Researcher: A binder has to repay the cost of stripping water from a protein surface that mixes oily side chains, charges and exposed backbone. Here the surface belongs to the RNA 2',3'-cyclic phosphodiesterase of Salinisphaera, and the binder is a nanobody, numbered sequentially along its chain.

Target: MTAGDESKRQRLFFALWPPADVAERIAEIGRTLDGPGAVVPCDKLHVTLAFHGACDPAGRDALLARAEHVTIAPFDLVFDRLDGFDKPRLIWLGLSRPPAALFELAEFLRADTLDPRAFVPHITLQRRAGPISARPVAPIAWRAREFVLAESGARGVPGGYRILARWPLAGEA

Starting nanobody: QLQLVESGGGLVQAGGSMRLSCAASRNIASFAVGWHRQAPGKQRELVAKIFDGTPDYADSVKGRFTISRDNTKNTVYLQMNSLKVEDTAVYYCAAFDYELIELYWGQGTQVTVSS

Structure prediction before any mutation:
Amino acid sequence: MTAGDESKRQRLFFALWPPADVAERIAEIGRTLDGPGAVVPCDKLHVTLAFHGACDPAGRDALLARAEHVTIAPFDLVFDRLDGFDKPRLIWLGLSRPPAALFELAEFLRADTLDPRAFVPHITLQRRAGPISARPVAPIAWRAREFVLAESGARGVPGGYRILARWPLAGEA
Amino acid sequence: QLQLVESGGGLVQAGGSMRLSCAASRNIASFAVGWHRQAPGKQRELVAKIFDGTPDYADSVKGRFTISRDNTKNTVYLQMNSLKVEDTAVYYCAAFDYELIELYWGQGTQVTVSS
Repeated sequence: MTAGDESKRQRLFFALWPPADVAERIAEIGRTLDGPGAVVPCDKLHVTLAFHGACDPAGRDALLARAEHVTIAPFDLVFDRLDGFDKPRLIWLGLSRPPAALFELAEFLRADTLDPRAFVPHITLQRRAGPISARPVAPIAWRAREFVLAESGARGVPGGYRILARWPLAGEA
Repeated sequence: QLQLVESGGGLVQAGGSMRLSCAASRNIASFAVGWHRQAPGKQRELVAKIFDGTPDYADSVKGRFTISRDNTKNTVYLQMNSLKVEDTAVYYCAAFDYELIELYWGQGTQVTVSS
């Protein structure tokens, strides 16, 4: 056994993935922003719920098991503002009134993580971006009905994402 | 690239104590660090974490385990007291670089608590 057996580790995160038609509308916003940022392509737009990093098979299996216990009902997402982070330098689409269920879902999926950061729900539109002042935009909405476990940087998919599993949001509203 | 190497595991009798160490290959003073464990047939669980001097513990180990760090040595410690058979597990060191959004794991060290 080599140290960590790097060939078996996967960079894993839980996410909400917008429907294709919604993703195209979001991507149009990212393409029309001025500045030096690298535009995130339509098929990579998502809301990260919980980042778990490089997981060995035991870590992955633990995440799969945790996901089976989610009891959150479907909920509406209304993305209606642009904002940015300074570190890392991102421009993103966010919610002026994020639903409580979104935070409940993320908090459950972030359990056992070392990540100390507050959960700020967003869809990254540009990376290595210039600065931006927070401002409203015409709302883009969809109903979250499932969440996914995704792998970042999978072998054979450099710079992309591979969806490993999906779970319905199945509780009662 | 960050490497984490655990040491200090082994066999100990119930009621005993053991100290685990985790050596980092470079400076991790700004990272969140912690210990996870995986018992036979169970899921990996967080045991203790520390960020910016503030520790946090799983309920099952609170009052018995203490996480600490020595940033001059790039080392994280887990002092385990009043050990129980239920504490038998592989213990993993982990570090999270919240600026680069990277999570690093050690290889694990076996702790076996005999009755």

Modeller: Every structure, and every verdict on binding, is computed rather than measured. The nanobody's three binding loops, CDR1 to CDR3, gather around a target loop bearing Leu114 and Pro116, with further contacts from the framework. Each design changes the running best nanobody and is compared with it.

Researcher: Does Phe96→Met make the association less stable?

Modeller: No, predicted stability is about the same. In CDR3, methionine still meets target Leu114 and Asp115 but gives up target Phe51 and Pro116. Binder Glu102 also loses its salt bridge, so the contacts don't explain the tie. Phe96 stays.

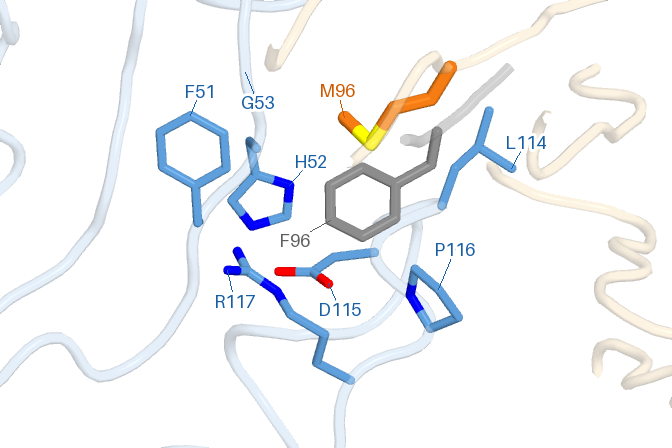
Phe96→Met near target Phe51, Leu114, Asp115 and Pro116, with the old side chain gray, the new orange and the target blue. Only one of the repeated predictions is pictured each time, with dashes for its possible hydrogen bonds; some don't hold up in repeat predictions, and the text doesn't count them.

Researcher: Does Glu102→Asp leave affinity intact?

Modeller: Yes, predicted affinity is intact. The shorter CDR3 acid still pairs with target Arg11, though some packing elsewhere is lost. Glu102 stays.

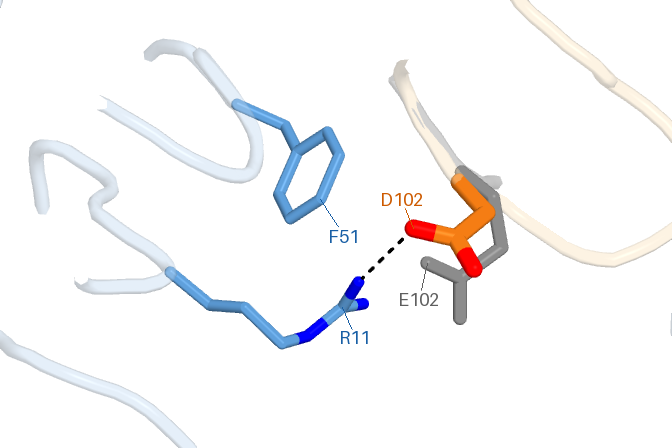
Glu102→Asp beside target Arg11 and Phe51.

Researcher: Predict the consequence of Lys49→Thr with Ala95→Ile for target engagement.

Modeller: Probably weaker engagement, with no reliable bound structure. Lys49 in CDR2 rests against target Leu114, which Ala95 in CDR3 only grazes. Lost packing or crowding could be responsible.

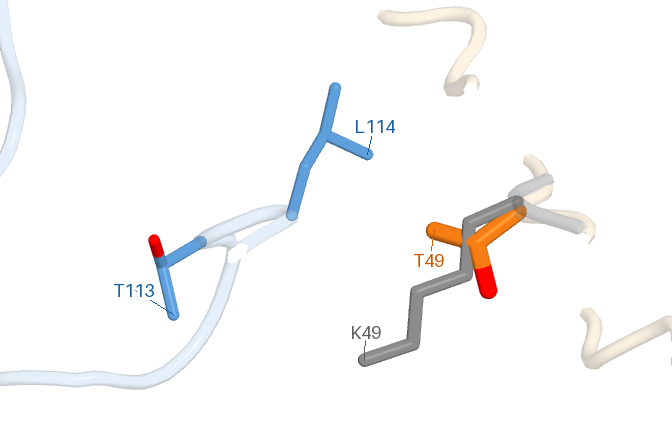
Lys49→Thr, overlaid on the earlier pose, near target Thr113 and Leu114.

Researcher: Is the effect of Tyr98→Trp on affinity positive, negative, or null?

Modeller: Positive in the prediction, and this becomes the running best. Either ring at this CDR3 position lies against target Pro116 and Arg117, so the contacts alone don't explain the gain.

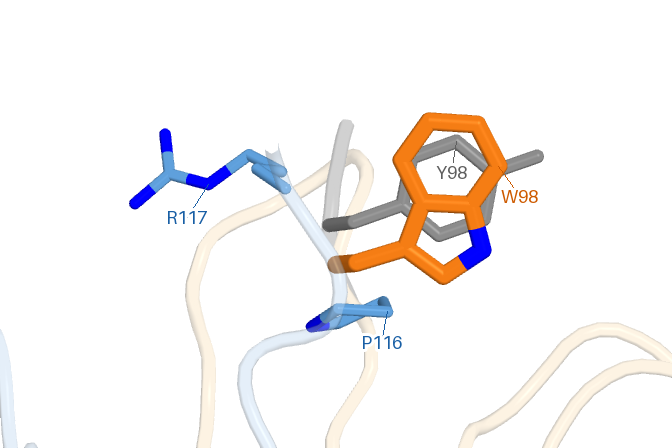
Tyr98→Trp beside target Pro116 and Arg117.

Researcher: How would you describe the impact of Glu99→Ile, Ile101→Leu, Glu102→Asp and Leu103→Arg on binding?

Modeller: Negative, the model suggests. Within CDR3, Leu101 gains a backbone hydrogen bond to target Arg11, Asp102 keeps the salt bridge there, and Arg103 bonds to the backbone of target His52. However, position 99 loses its salt bridge to target Lys87, and position 101 leaves target Arg117. No single change can be blamed.

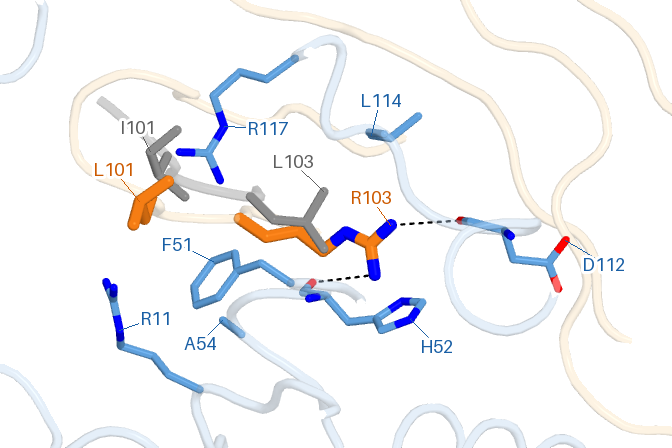
Leu103→Arg and Ile101→Leu near target Arg11, Phe51, His52 and Arg117.

Researcher: Should I prioritize a design with Gly34→Met, Ala95→Phe, Ile101→Asp and Glu102→Trp?

Modeller: No, predicted binding falls sharply, and no dependable complex emerges. Two small residues bordering target Leu114 become bulky, Ile101's oily contact with target Phe51 and Arg117 is replaced, and target Arg11 loses its acidic partner. Their effects can't be separated here.

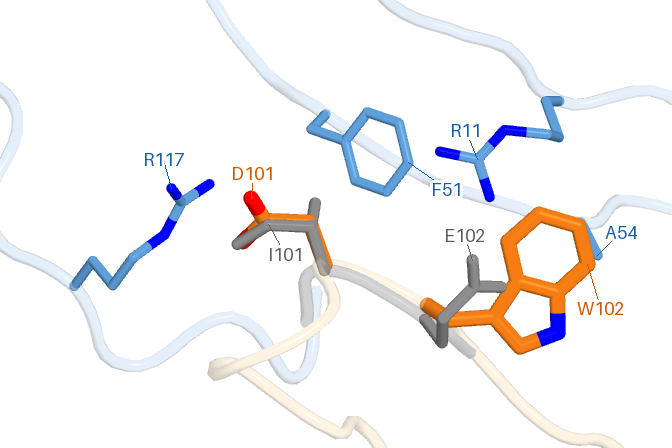
Ile101→Asp and Glu102→Trp, overlaid on the earlier pose, near target Arg11, Phe51 and Arg117.

Researcher: Do Glu102→Arg and Leu103→Gly make the association less stable?

Modeller: Yes, far less stable in the model, which cannot place the binder with confidence. Arginine instead of an acid may repel target Arg11. Leu103 only brushes the target, but glycine there could loosen CDR3.

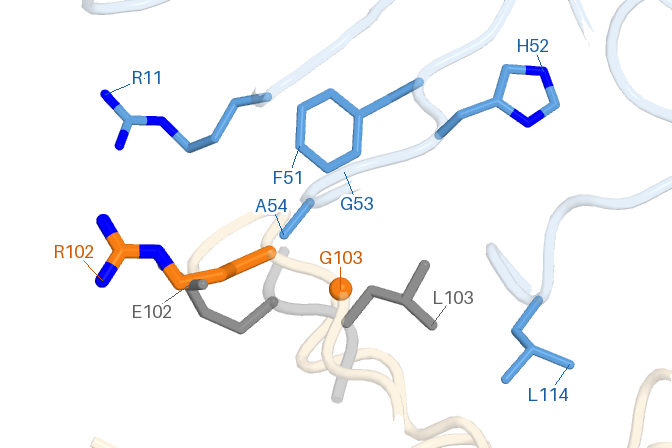
Leu103→Gly and Glu102→Arg near target Arg11, His52 and Gly53.

Researcher: Do Lys49→Tyr, Trp98→Arg, Glu99→Thr and Ile101→Leu leave affinity intact?

Modeller: No, predicted affinity drops steeply. The changes put at risk Lys49's hydrogen bond to the backbone of target Thr113, Glu99's bridge to target Lys87, and packing around target Arg117. The new geometry is too uncertain to show which matters.

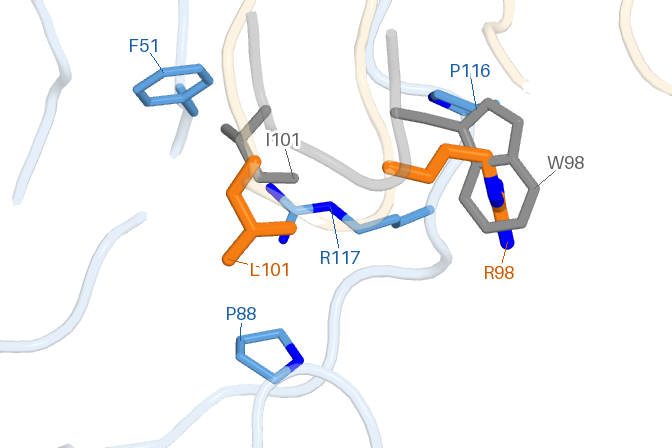
Ile101→Leu and Trp98→Arg near target Phe51, Pro116 and Arg117.

Researcher: What do you predict for engagement with Gly34→Ala?

Modeller: Probably much weaker engagement, without a trustworthy bound arrangement. Gly34 in CDR1 lies just within reach of target Leu114. There may be no room for a methyl group, or the backbone may need a shape that favors glycine.

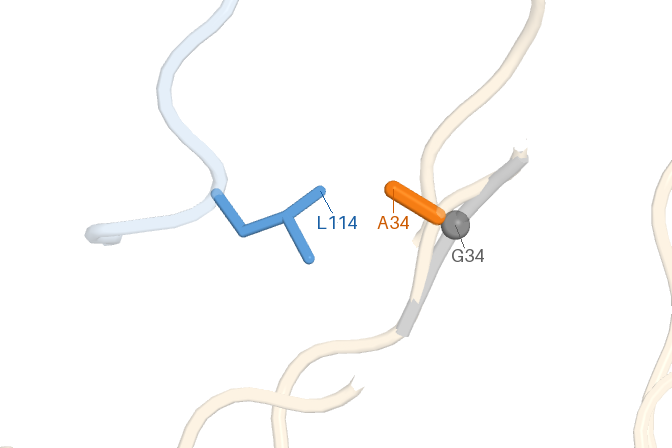
Gly34→Ala, overlaid on the earlier pose, beside target Leu114.

Researcher: Is the effect of Phe31→Tyr positive, negative, or null?

Modeller: Null, as computed. Neither ring at this CDR1 position holds a lasting contact with the target. Binder Leu103 settles against target Gly53 without evident benefit, and Phe31 stays.

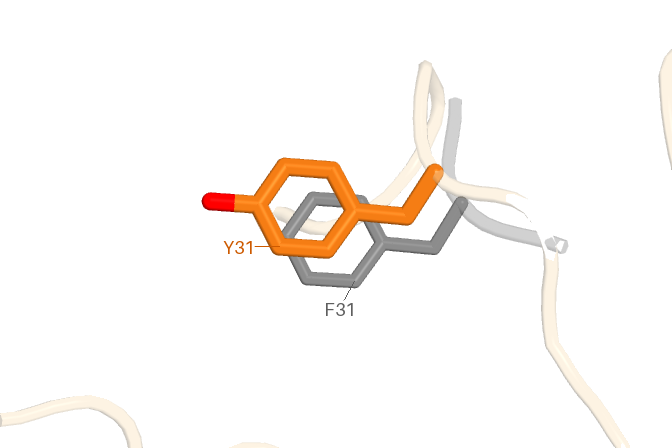
Phe31→Tyr, with no target residue close enough to draw.

Researcher: How would you describe the impact of Ala95→Phe with Trp98→Gln?

Modeller: Negligible, by the prediction. Gln98 only skims target Pro116 and Arg117, Phe95 remains marginal to target Leu114, and binder Ala32 loses that leucine. The contacts don't explain why this is tolerated. The running best keeps Ala95 and Trp98.

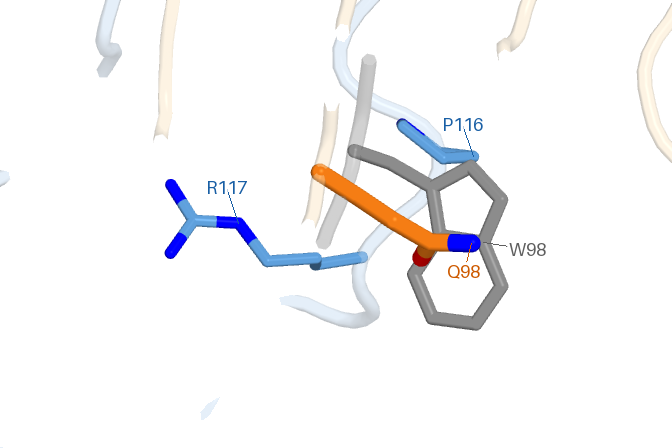
Trp98→Gln beside target Pro116 and Arg117.

Researcher: Should I prioritize Ala32→Tyr, Phe96→Arg, Glu99→Asp and Ile101→Tyr together?

Modeller: No, expected binding falls a long way, and the docking is unresolved. Ala32 in CDR1 and Phe96 both cover target Leu114 and Pro116, where bulk or buried charge may fit poorly. The other changes could disturb contacts with target Lys87, Phe51 and Arg117.

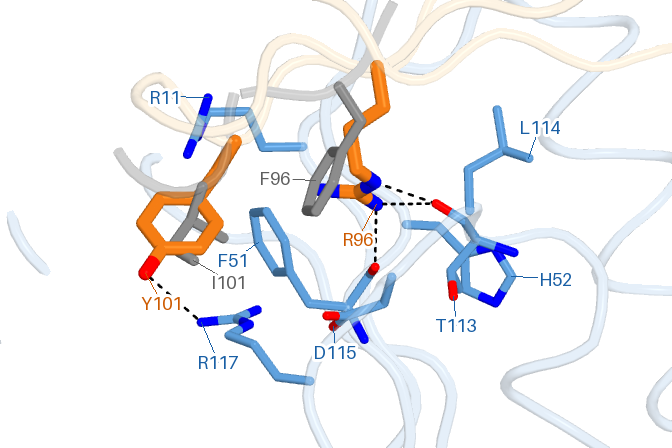
Phe96→Arg and Ile101→Tyr near target Phe51, Leu114 and Arg117.

Researcher: Do Phe51→Lys and Ile101→Pro in the binder make the association less stable?

Modeller: Yes, the modelled association is less stable. Lys51 in CDR2 still touches target Pro116, while Pro101 keeps isoleucine's partners and adds a backbone hydrogen bond to target Arg11. Target Leu114 trades binder His36 for Leu103. Lysine may cover proline less well than an aromatic ring does, but that change isn't isolated.

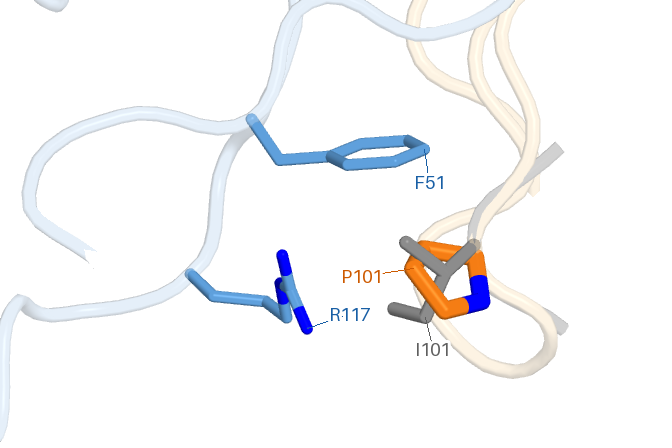
Ile101→Pro beside target Phe51 and Arg117.

Researcher: Do Ala32→Gln, Lys49→Phe, Ala94→Leu and Trp98→Tyr leave affinity intact?

Modeller: No, computed affinity drops greatly, leaving no credible complex. The first three changes all add bulk around target Leu114 and may crowd it. The fourth restores the less favored tyrosine against target Pro116 and Arg117.

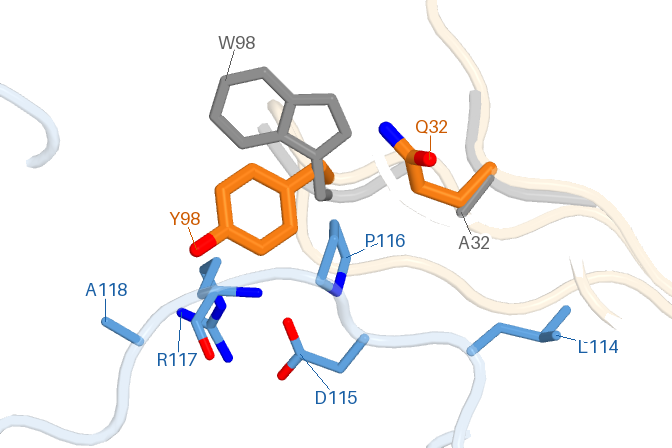
Trp98→Tyr and Ala32→Gln, overlaid on the earlier pose, near target Leu114, Pro116 and Arg117.

Researcher: Predict the consequence of Ile101→Asp with Leu103→Thr.

Modeller: Probably stronger engagement, making this the running best. Asp101 stays against target Phe51, turns the packing on target Arg117 into a salt bridge, and adds a backbone hydrogen bond to target Arg11. Thr103 bonds to the backbone of target His52 and sits against Gly53 and Ala54, which leucine only brushed. Binder Trp98 also gains a backbone hydrogen bond to target Arg117. An acid plausibly suits these arginines, though its earlier appearance alongside Gly34→Met shows that it is no guarantee.

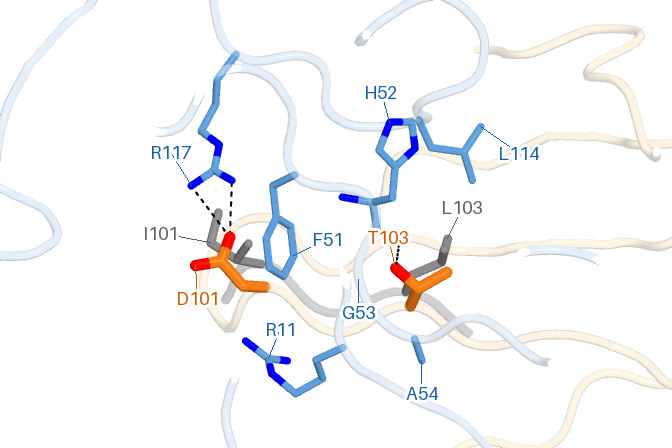
Ile101→Asp and Leu103→Thr near target Arg11, Phe51, His52 and Arg117.

Researcher: Is the effect of binder changes Asp52→Arg, Asp56→Ser, Glu99→Arg and Thr103→Leu positive, negative, or null?

Modeller: Positive, as predicted, and all are carried forward. CDR2 positions 52 and 56 have no persistent target contact before or after. Arg99 gives up the bridge to target Lys87, and Leu103 loses the hydrogen bond to target His52 while staying against Gly53 and Ala54. The contacts don't account for the improvement.

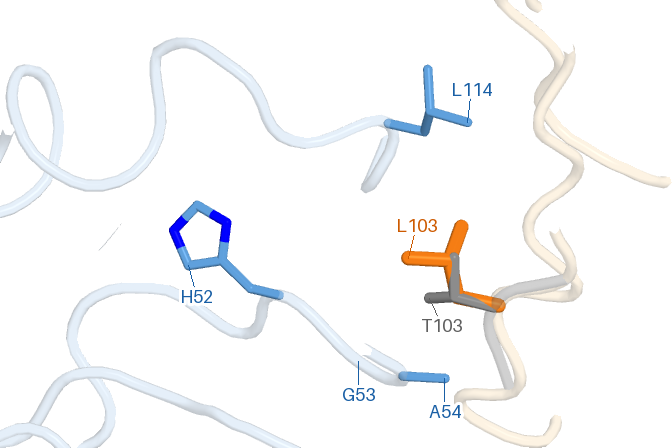
Thr103→Leu near target His52, Gly53 and Ala54.

Researcher: Which design is best overall?

Modeller: That last one, predicted to bind far better than the start, with a confidently modelled interface. It carries Asp52→Arg, Asp56→Ser, Tyr98→Trp, Glu99→Arg and Ile101→Asp.

Final nanobody: QLQLVESGGGLVQAGGSMRLSCAASRNIASFAVGWHRQAPGKQRELVAKIFRGTPSYADSVKGRFTISRDNTKNTVYLQMNSLKVEDTAVYYCAAFDWRLDELYWGQGTQVTVSS

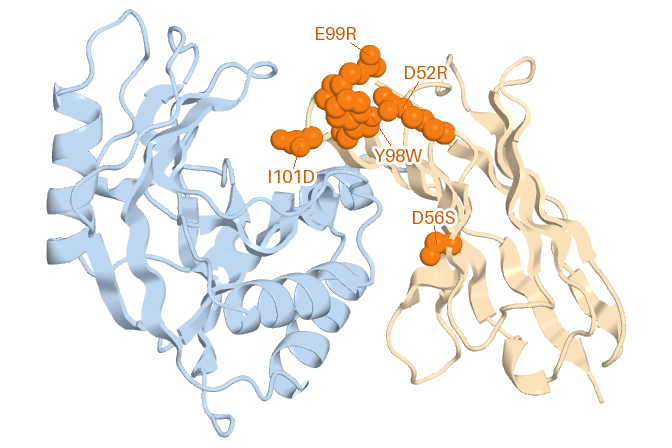
The final complex, with the target pale blue, the binder pale orange and side chains that differ from the start as orange spheres.

Researcher: What does this target want from a binder?

Modeller: The predictions favor close packing around target Leu114 and Pro116, supplied by the binder's small Ala32, long Lys49 and aromatic Phe51, Phe96 and Trp98, with methionine tolerated at 96. They favor acids at binder 101 and 102, facing target Arg117 and Arg11, and leucine or threonine at 103. Framework His36, Gln43 and Trp105 hydrogen-bond to target backbone, and Arg44 pairs with target Asp56, though no design varies them. The bridge to target Lys87 appears dispensable.

The clearest thing to avoid is replacing binder Gly34. Less certainly, because the changes come in groups, the predictions disfavor bulk at binder 32, replacing Lys49, positive charge at 51 or 96, and losing the acid at 102.